# Mutating a minibinder against a Pedobacter RNA polymerase alpha C-terminal domain-containing protein

Target, an RNA polymerase alpha subunit C-terminal domain-containing protein from Pedobacter (possibly one domain of it): MKKDFPEELMHLPLETLKLSPKLKAVAEMHGFFSLADIARLDTQELEKRMGFSLHLIYEYVNFMEENGLGKYVDPA

Starting minibinder: SLAARQAIEAIREVFRKLASIINDAGDKFEAGELTKEDVEAKFKGVRAKVKAAAKGIEGWPPKTLYKAELKLGAVLVNIEMTMDDVNELEAARQ

Predicted starting complex, target first:
Amino acid sequence: MKKDFPEELMHLPLETLKLSPKLKAVAEMHGFFSLADIARLDTQELEKRMGFSLHLIYEYVNFMEENGLGKYVDPA
Amino acid sequence: SLAARQAIEAIREVFRKLASIINDAGDKFEAGELTKEDVEAKFKGVRAKVKAAAKGIEGWPPKTLYKAELKLGAVLVNIEMTMDDVNELEAARQ
Repeated sequence: MKKDFPEELMHLPLETLKLSPKLKAVAEMHGFFSLADIARLDTQELEKRMGFSLHLIYEYVNFMEENGLGKYVDPA
Repeated sequence: SLAARQAIEAIREVFRKLASIINDAGDKFEAGELTKEDVEAKFKGVRAKVKAAAKGIEGWPPKTLYKAELKLGAVLVNIEMTMDDVNELEAARQ
């Protein structure tokens, strides 16, 4: 089921965000356009199925938390 | 549970405090108010606080511990990315 994220930042192209080139490249490999695409997966799925290194997951978590979006990372 | 939610919120607050210190140091370096050495000293202090927090959560339930550790790891990446920006700006000023 597709999660509904009201914040505009969740839907911007990842290329426009201040993220590392490596995070953008791994996301592009999987067809992830935006944070919303990434946030539909929990962090364990990102690591184990999508090839995100733990360091890239930490970067993603940092970005989400700094922008008030931490509630979307592994929600209850 | 309420206890798990309160524990995670406490760690989120640790993240906010430490991220604020990191970002402020980066901003002050950009403004010429801190040297690179000053920034490095502040980041050494932040790393020590992350280590202390990591030790303080060792007894937490596995799922709660995992979530808390993600936030502590995110602080360390914030340091790395901020230090990269500091080094790029220093090089550009040469």

All structures and mutation effects here are inferred from computation, not measured.

## Asp85Phe

Problem: What is the predicted binding outcome of Asp85Phe?

Solution: A reduction. Binder Asp85, on helix 3, has no steady target contact, and the phenylalanine mutant cannot be placed confidently on the target. The contacts do not explain why. The starting design stays.

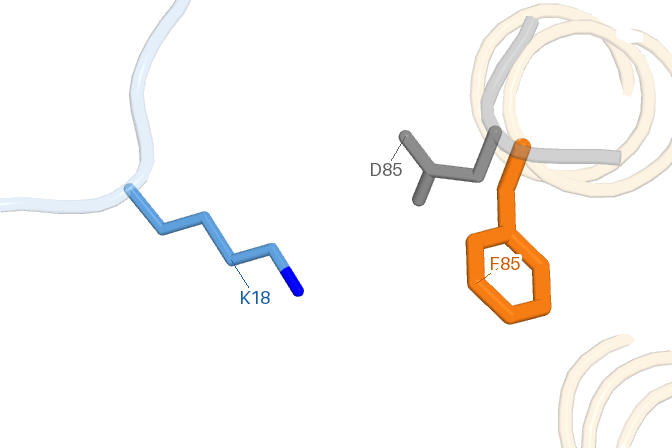
Asp85Phe near target Lys18, with the old side chain gray, the new one orange and target residues blue. Dashes in these pictures mark polar contacts in a single prediction; the text goes by what most predictions agree on, which may be fewer bonds.

## Asn78Ser

Problem: Is Asn78Ser predicted to make the binder stick better?

Solution: No, much worse. On helix 3, Asn78 packs against target Asn62 and hydrogen-bonds to it and to target Glu66. Serine, perhaps too short to fill this space, leaves no reliable docked structure and is dropped.

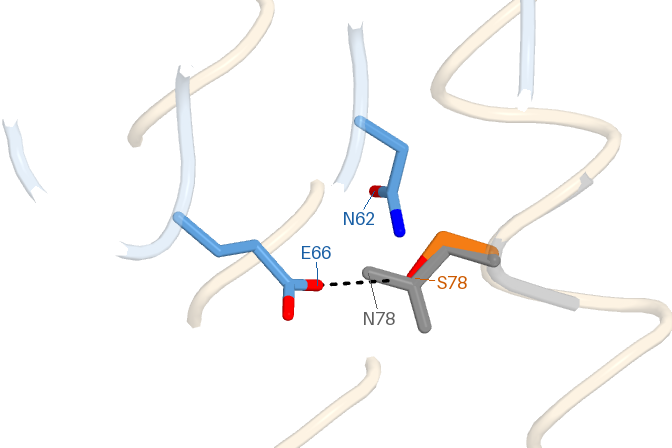
Asn78Ser with target Asn62 and Glu66.

## Val77Thr

Problem: Does the Val77Thr mutant hold the target more tightly?

Solution: Seemingly not; its predicted grip loosens sharply. Val77, on helix 3, rests against target His55, Tyr58 and Glu59. Threonine has a similar shape, yet the binding mode becomes uncertain, possibly because burying its hydroxyl is costly. Valine stays.

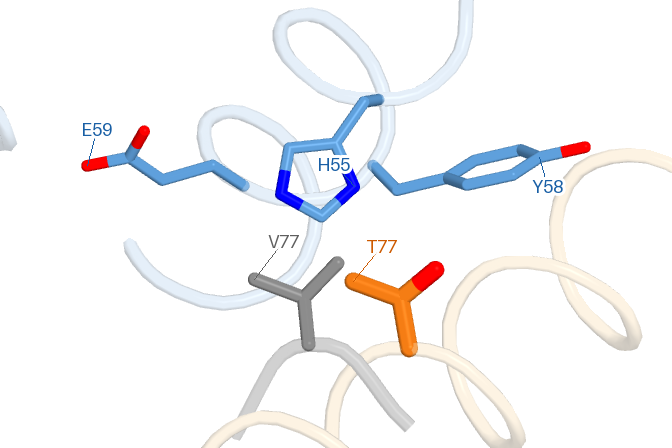
Val77Thr with target His55, Tyr58 and Glu59.

## Leu70Phe

Problem: How does Leu70Phe change predicted binding?

Solution: It brings a large reduction. Leu70, on helix 3, nestles against target Thr43 and Tyr58. Phenylalanine yields no dependable complex, suggesting its rigid ring does not fit. Leucine stays.

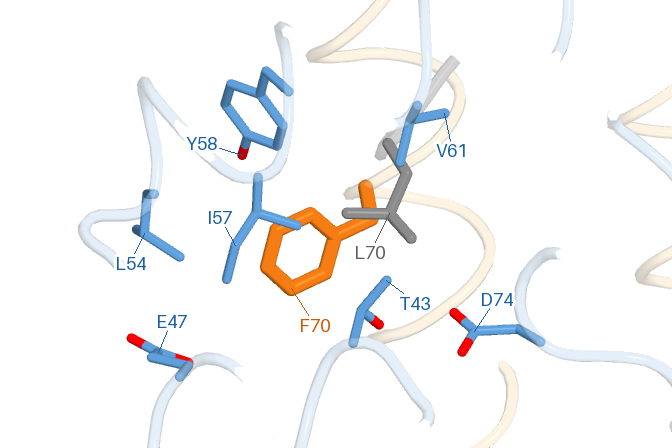
Leu70Phe among target residues including Thr43, Tyr58 and Val61.

## Met81Ser

Problem: Does Met81Ser improve predicted binding?

Solution: No, it makes it much worse. Met81, on helix 3, lies against target Glu59, and with serine the binder finds no convincing placement. So small a side chain may leave too little interface here. Methionine stays.

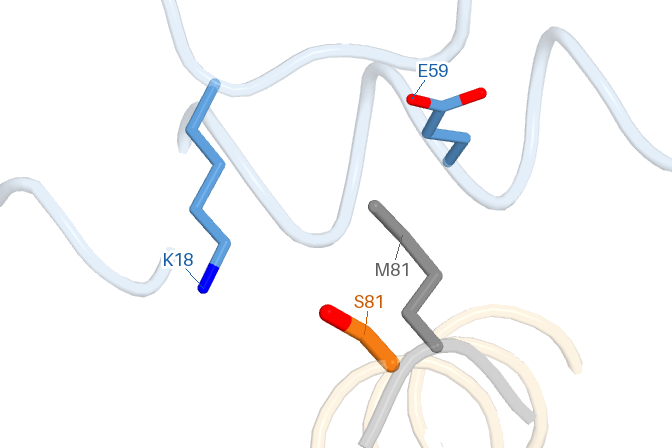
Met81Ser with target Lys18 and Glu59.

## Ala74Gly

Problem: Does the Ala74Gly mutant grip more tightly?

Solution: Seemingly yes; predicted binding improves. Ala74, on helix 3, presses on target Val61 and Asn62, whereas glycine only grazes target Tyr58 and Asn62. Binder Leu70 now reaches target Val61, so removing the methyl may let the helix settle closer. The gain comes although binder Asn78 loses its hydrogen bonds and Arg12 its packing on target Glu65. This becomes the best design so far.

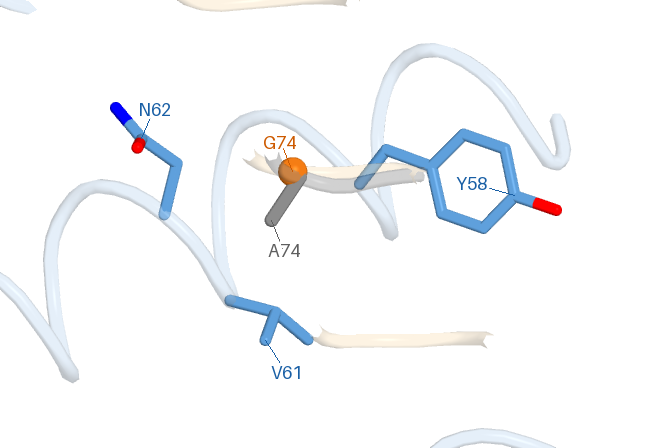
Ala74Gly with target Tyr58, Val61 and Asn62.

## Tyr66Arg

Problem: What is the predicted outcome of Tyr66Arg?

Solution: A large improvement. Like tyrosine, arginine at this helix 3 position hydrogen-bonds to target Thr43 and packs against Gln44. It adds a salt bridge to target Glu47, while binder Lys67 gains packing with target Asp74. Positive charge probably suits this acidic neighborhood. The mutation is carried forward.

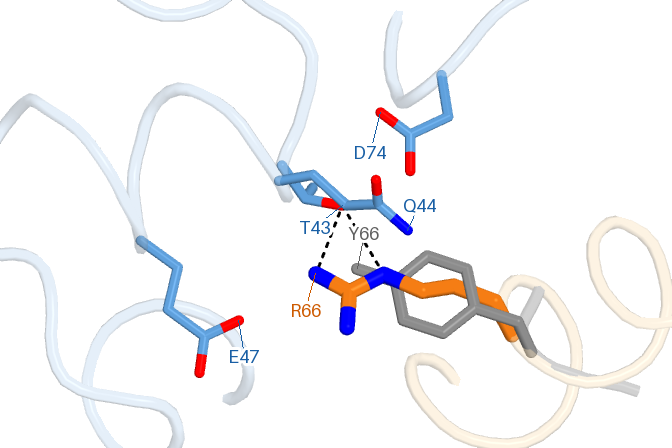
Tyr66Arg with target Thr43, Gln44, Glu47 and Asp74.

## Asn78Lys

Problem: Is Asn78Lys expected to make the binder stick better?

Solution: No, worse. In the best design so far, Asn78 simply leans on target Asn62. Lysine keeps that contact and adds packing and a salt bridge with target Glu66, so the contacts do not explain the decline. Together with serine, this suggests asparagine's size suits the site, and it stays.

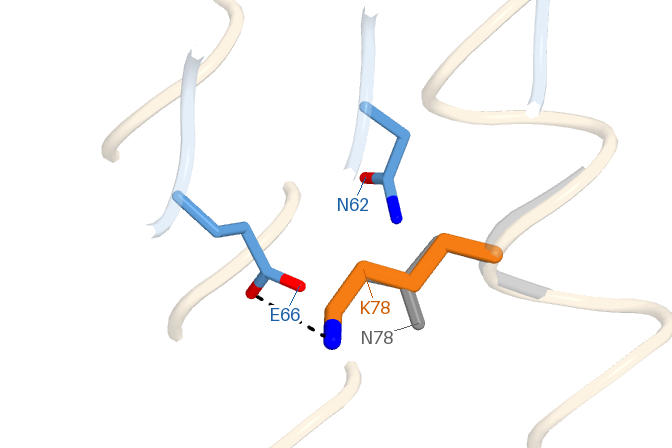
Asn78Lys with target Asn62 and Glu66.

## Ala48Glu

Problem: Does the Ala48Glu mutant hold on more tightly?

Solution: Seemingly not; its predicted grip stays similar. Neither residue at this helix 2 position makes steady contact with the target, which likely explains the indifference. Alanine is retained.

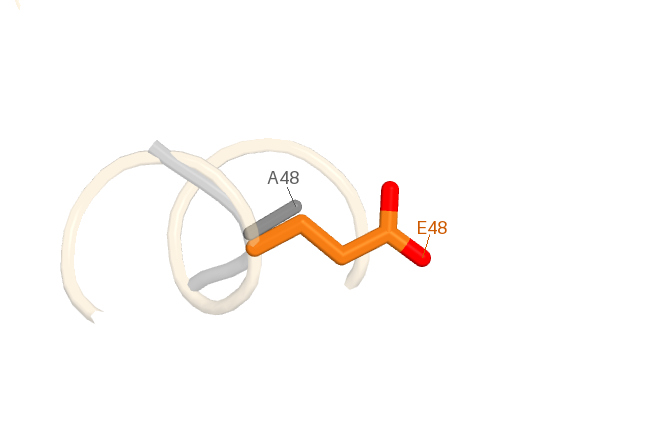
Ala48Glu, with no target residue close enough to draw.

## Phe15Tyr

Problem: What does Phe15Tyr do to predicted binding?

Solution: It causes a large reduction. Phe15, on helix 1, packs against target Asn62, Glu65 and Glu66. Tyrosine still meets Glu65 but trades the other packing for hydrogen bonds with Asn62, including its backbone. Binder Arg12 loses its salt bridge to target Glu65, and Arg66 its packing on target Gln44. Accommodating the hydroxyl may shift the binder. Phenylalanine stays.

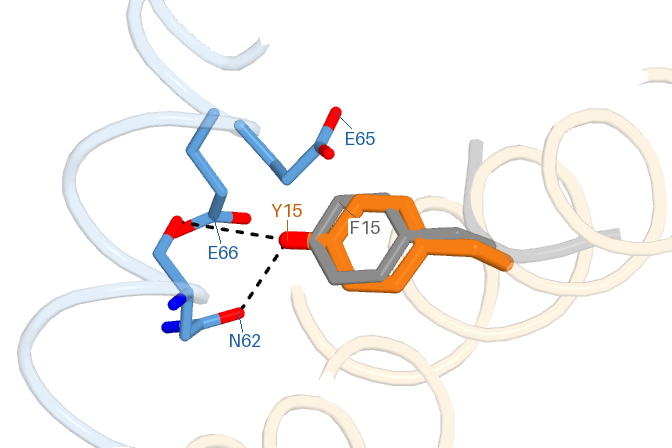
Phe15Tyr with target Asn62, Glu65 and Glu66.

## Val77Leu

Problem: Is Val77Leu predicted to strengthen binding?

Solution: No, it weakens it greatly. Leucine touches the same target residues as valine, and the binder's Gly74 backbone gains a hydrogen bond to target Asn62. However, binder Phe15, Lys71 and Asn78 lose packing with target Glu66, Glu65 and Asn62, respectively. Given the threonine result, the site seems to need both valine's size and its nonpolar character. Valine stays.

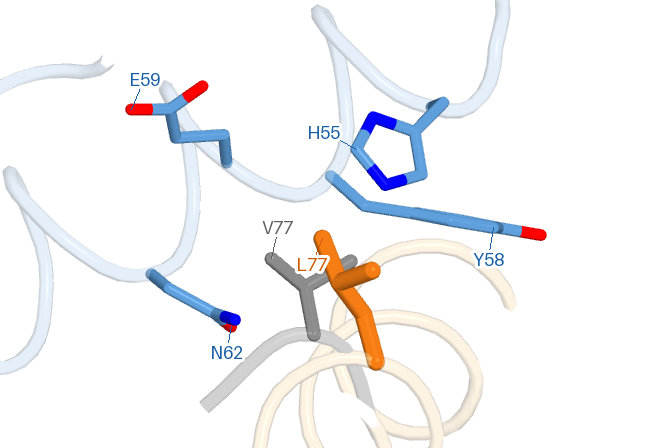
Val77Leu with target His55, Tyr58, Glu59 and Asn62.

## Gly74Leu

Problem: Does the Gly74Leu mutant grip more tightly?

Solution: Seemingly not; predicted binding falls steeply. Glycine just brushes target Tyr58 and Asn62, and leucine leaves no trustworthy bound arrangement. Since even alanine fares worse than glycine, there is probably little room here. Glycine stays.

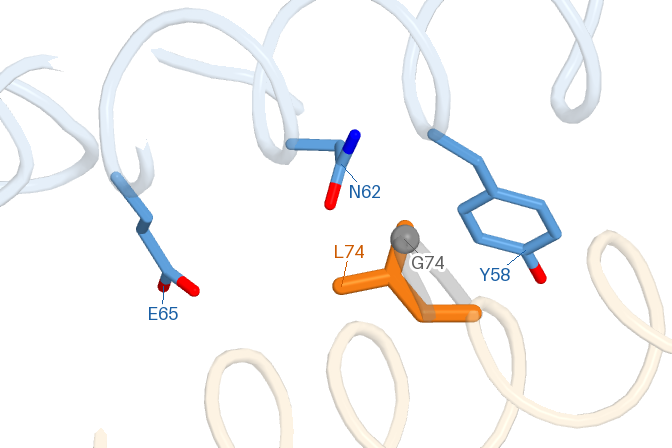
Gly74Leu with target Tyr58, Asn62 and Glu65.

## Ala19Ile

Problem: What is the predicted binding outcome of Ala19Ile?

Solution: A large reduction. Ala19, on helix 1, scarcely meets target Glu66, while isoleucine packs against it. Binder Asn78 regains its hydrogen bonds to target Asn62 and Glu66, but binder Arg66 loses its packing on target Gln44. The added bulk may tilt the binder. Alanine stays.

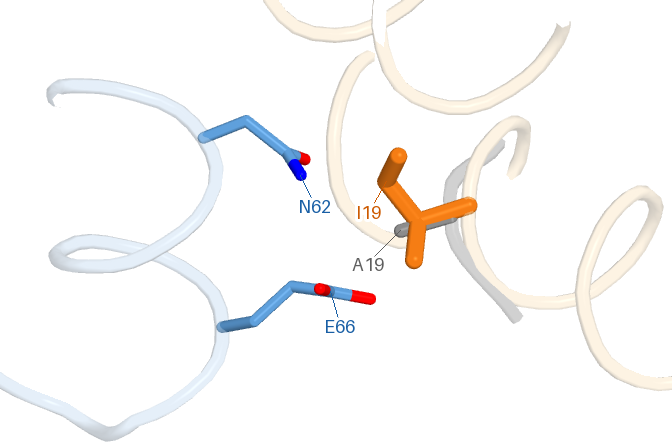
Ala19Ile with target Asn62 and Glu66.

## Lys71Ile

Problem: Is Lys71Ile predicted to make the binder stick better?

Solution: Yes, it improves binding. Binder Lys71, on helix 3, packs against target Glu65 and forms a salt bridge with it; isoleucine keeps only the packing. Binder Arg12 regains packing on Glu65, and Arg66 gains a salt bridge to target Asp74. Binder Lys67 leaves that aspartate and hydrogen-bonds to the target Gly70 backbone, while Asn78 loses its packing on target Asn62. A compact nonpolar side chain may seat the binder better. This is now the best design so far.

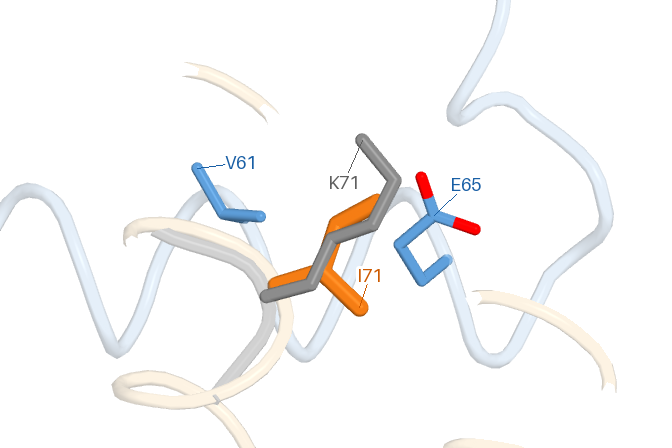
Lys71Ile with target Val61 and Glu65.

## Lys67Glu

Problem: Does the Lys67Glu mutant hold on more tightly?

Solution: Seemingly not; its predicted grip loosens. Lys67, on helix 3, donates hydrogen bonds to the backbone of target Gly70 and Val73. Glutamate cannot, and only skims target Val73 and Asp74, whose charge may repel it. Lysine stays.

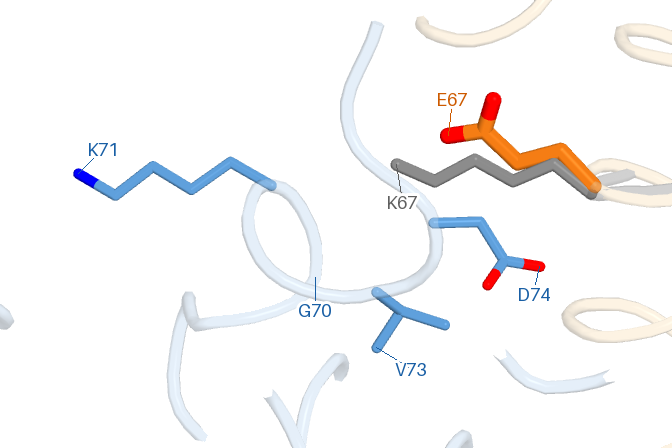
Lys67Glu with target Gly70, Lys71, Val73 and Asp74.

## Arg12Glu

Problem: How does Arg12Glu affect predicted binding?

Solution: There is no meaningful shift. Arg12, on helix 1, has packing and a salt bridge with target Glu65, plus a hydrogen bond to the target Gly70 backbone. Glutamate keeps only the packing and puts like charges together, while binder Lys67 gains packing on target Val73. Arginine's polar contacts apparently contribute little, but it is retained.

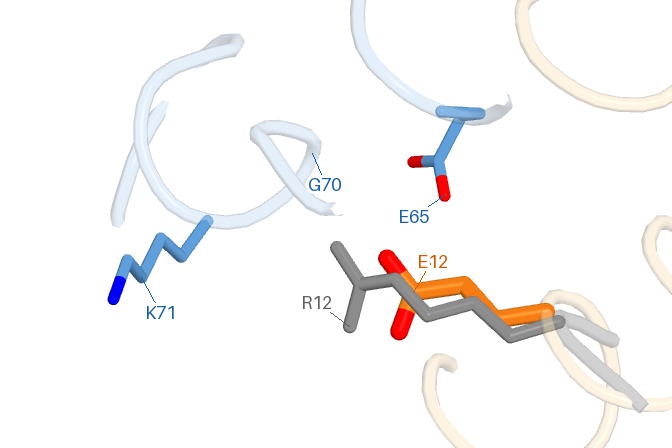
Arg12Glu with target Glu65, Gly70 and Lys71.

## Met81Asn

Problem: Does Met81Asn improve predicted binding?

Solution: No, it stays roughly where it was. Methionine packs against target Glu59, whereas asparagine makes only glancing contact with target His55 and Glu59. Serine's poor showing may reflect its smaller size or the earlier design it was tested in; the contacts cannot distinguish these. Methionine stays.

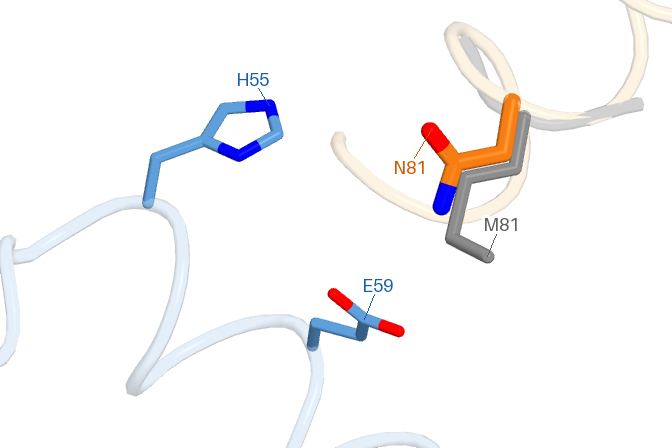
Met81Asn with target His55 and Glu59.

## The final design

The best design overall carries Tyr66Arg, Lys71Ile and Ala74Gly. It has a confidently modelled interface and is predicted to bind far better than the start.

Final sequence: SLAARQAIEAIREVFRKLASIINDAGDKFEAGELTKEDVEAKFKGVRAKVKAAAKGIEGWPPKTLRKAELILGGVLVNIEMTMDDVNELEAARQ

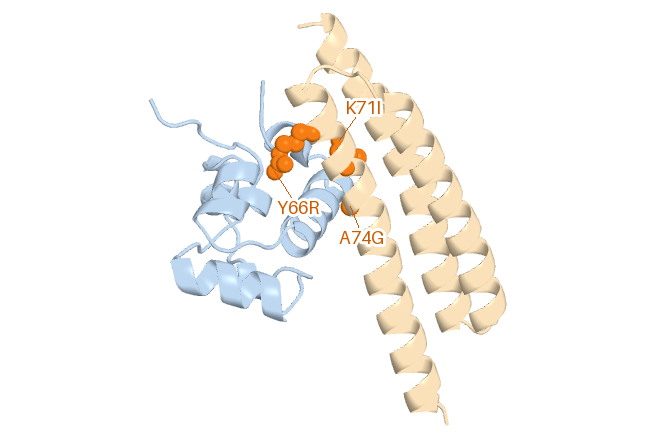
The final complex, with the target pale blue, the binder pale orange and side chains that differ from the start as orange spheres.

## What this target wants

The predictions favor a close fit of binder helix 3 against the target surface around Tyr58, Val61 and Asn62. On that helix they prefer leucine at 70, glycine at 74, valine at 77, asparagine at 78 and nonpolar isoleucine at 71. Positive side chains suit positions 66 and 67, near target Glu47, Asp74 and the backbone of Gly70 and Val73.

On binder helix 1, they favor phenylalanine at 15 and a small residue at 19. Binder Asn23 and Glu80 hydrogen-bond to target Glu66 and His55, respectively, but are untested. Binder positions 12 and 48 tolerate glutamate, and 81 tolerates asparagine.

The predictions argue against extra bulk at binder positions 19, 70, 74, 77 and 85, added hydroxyls at 15 and 77, serine at 78 and 81, lysine at 78 and negative charge at 67. A new hydrogen bond or salt bridge does not by itself mean better predicted binding.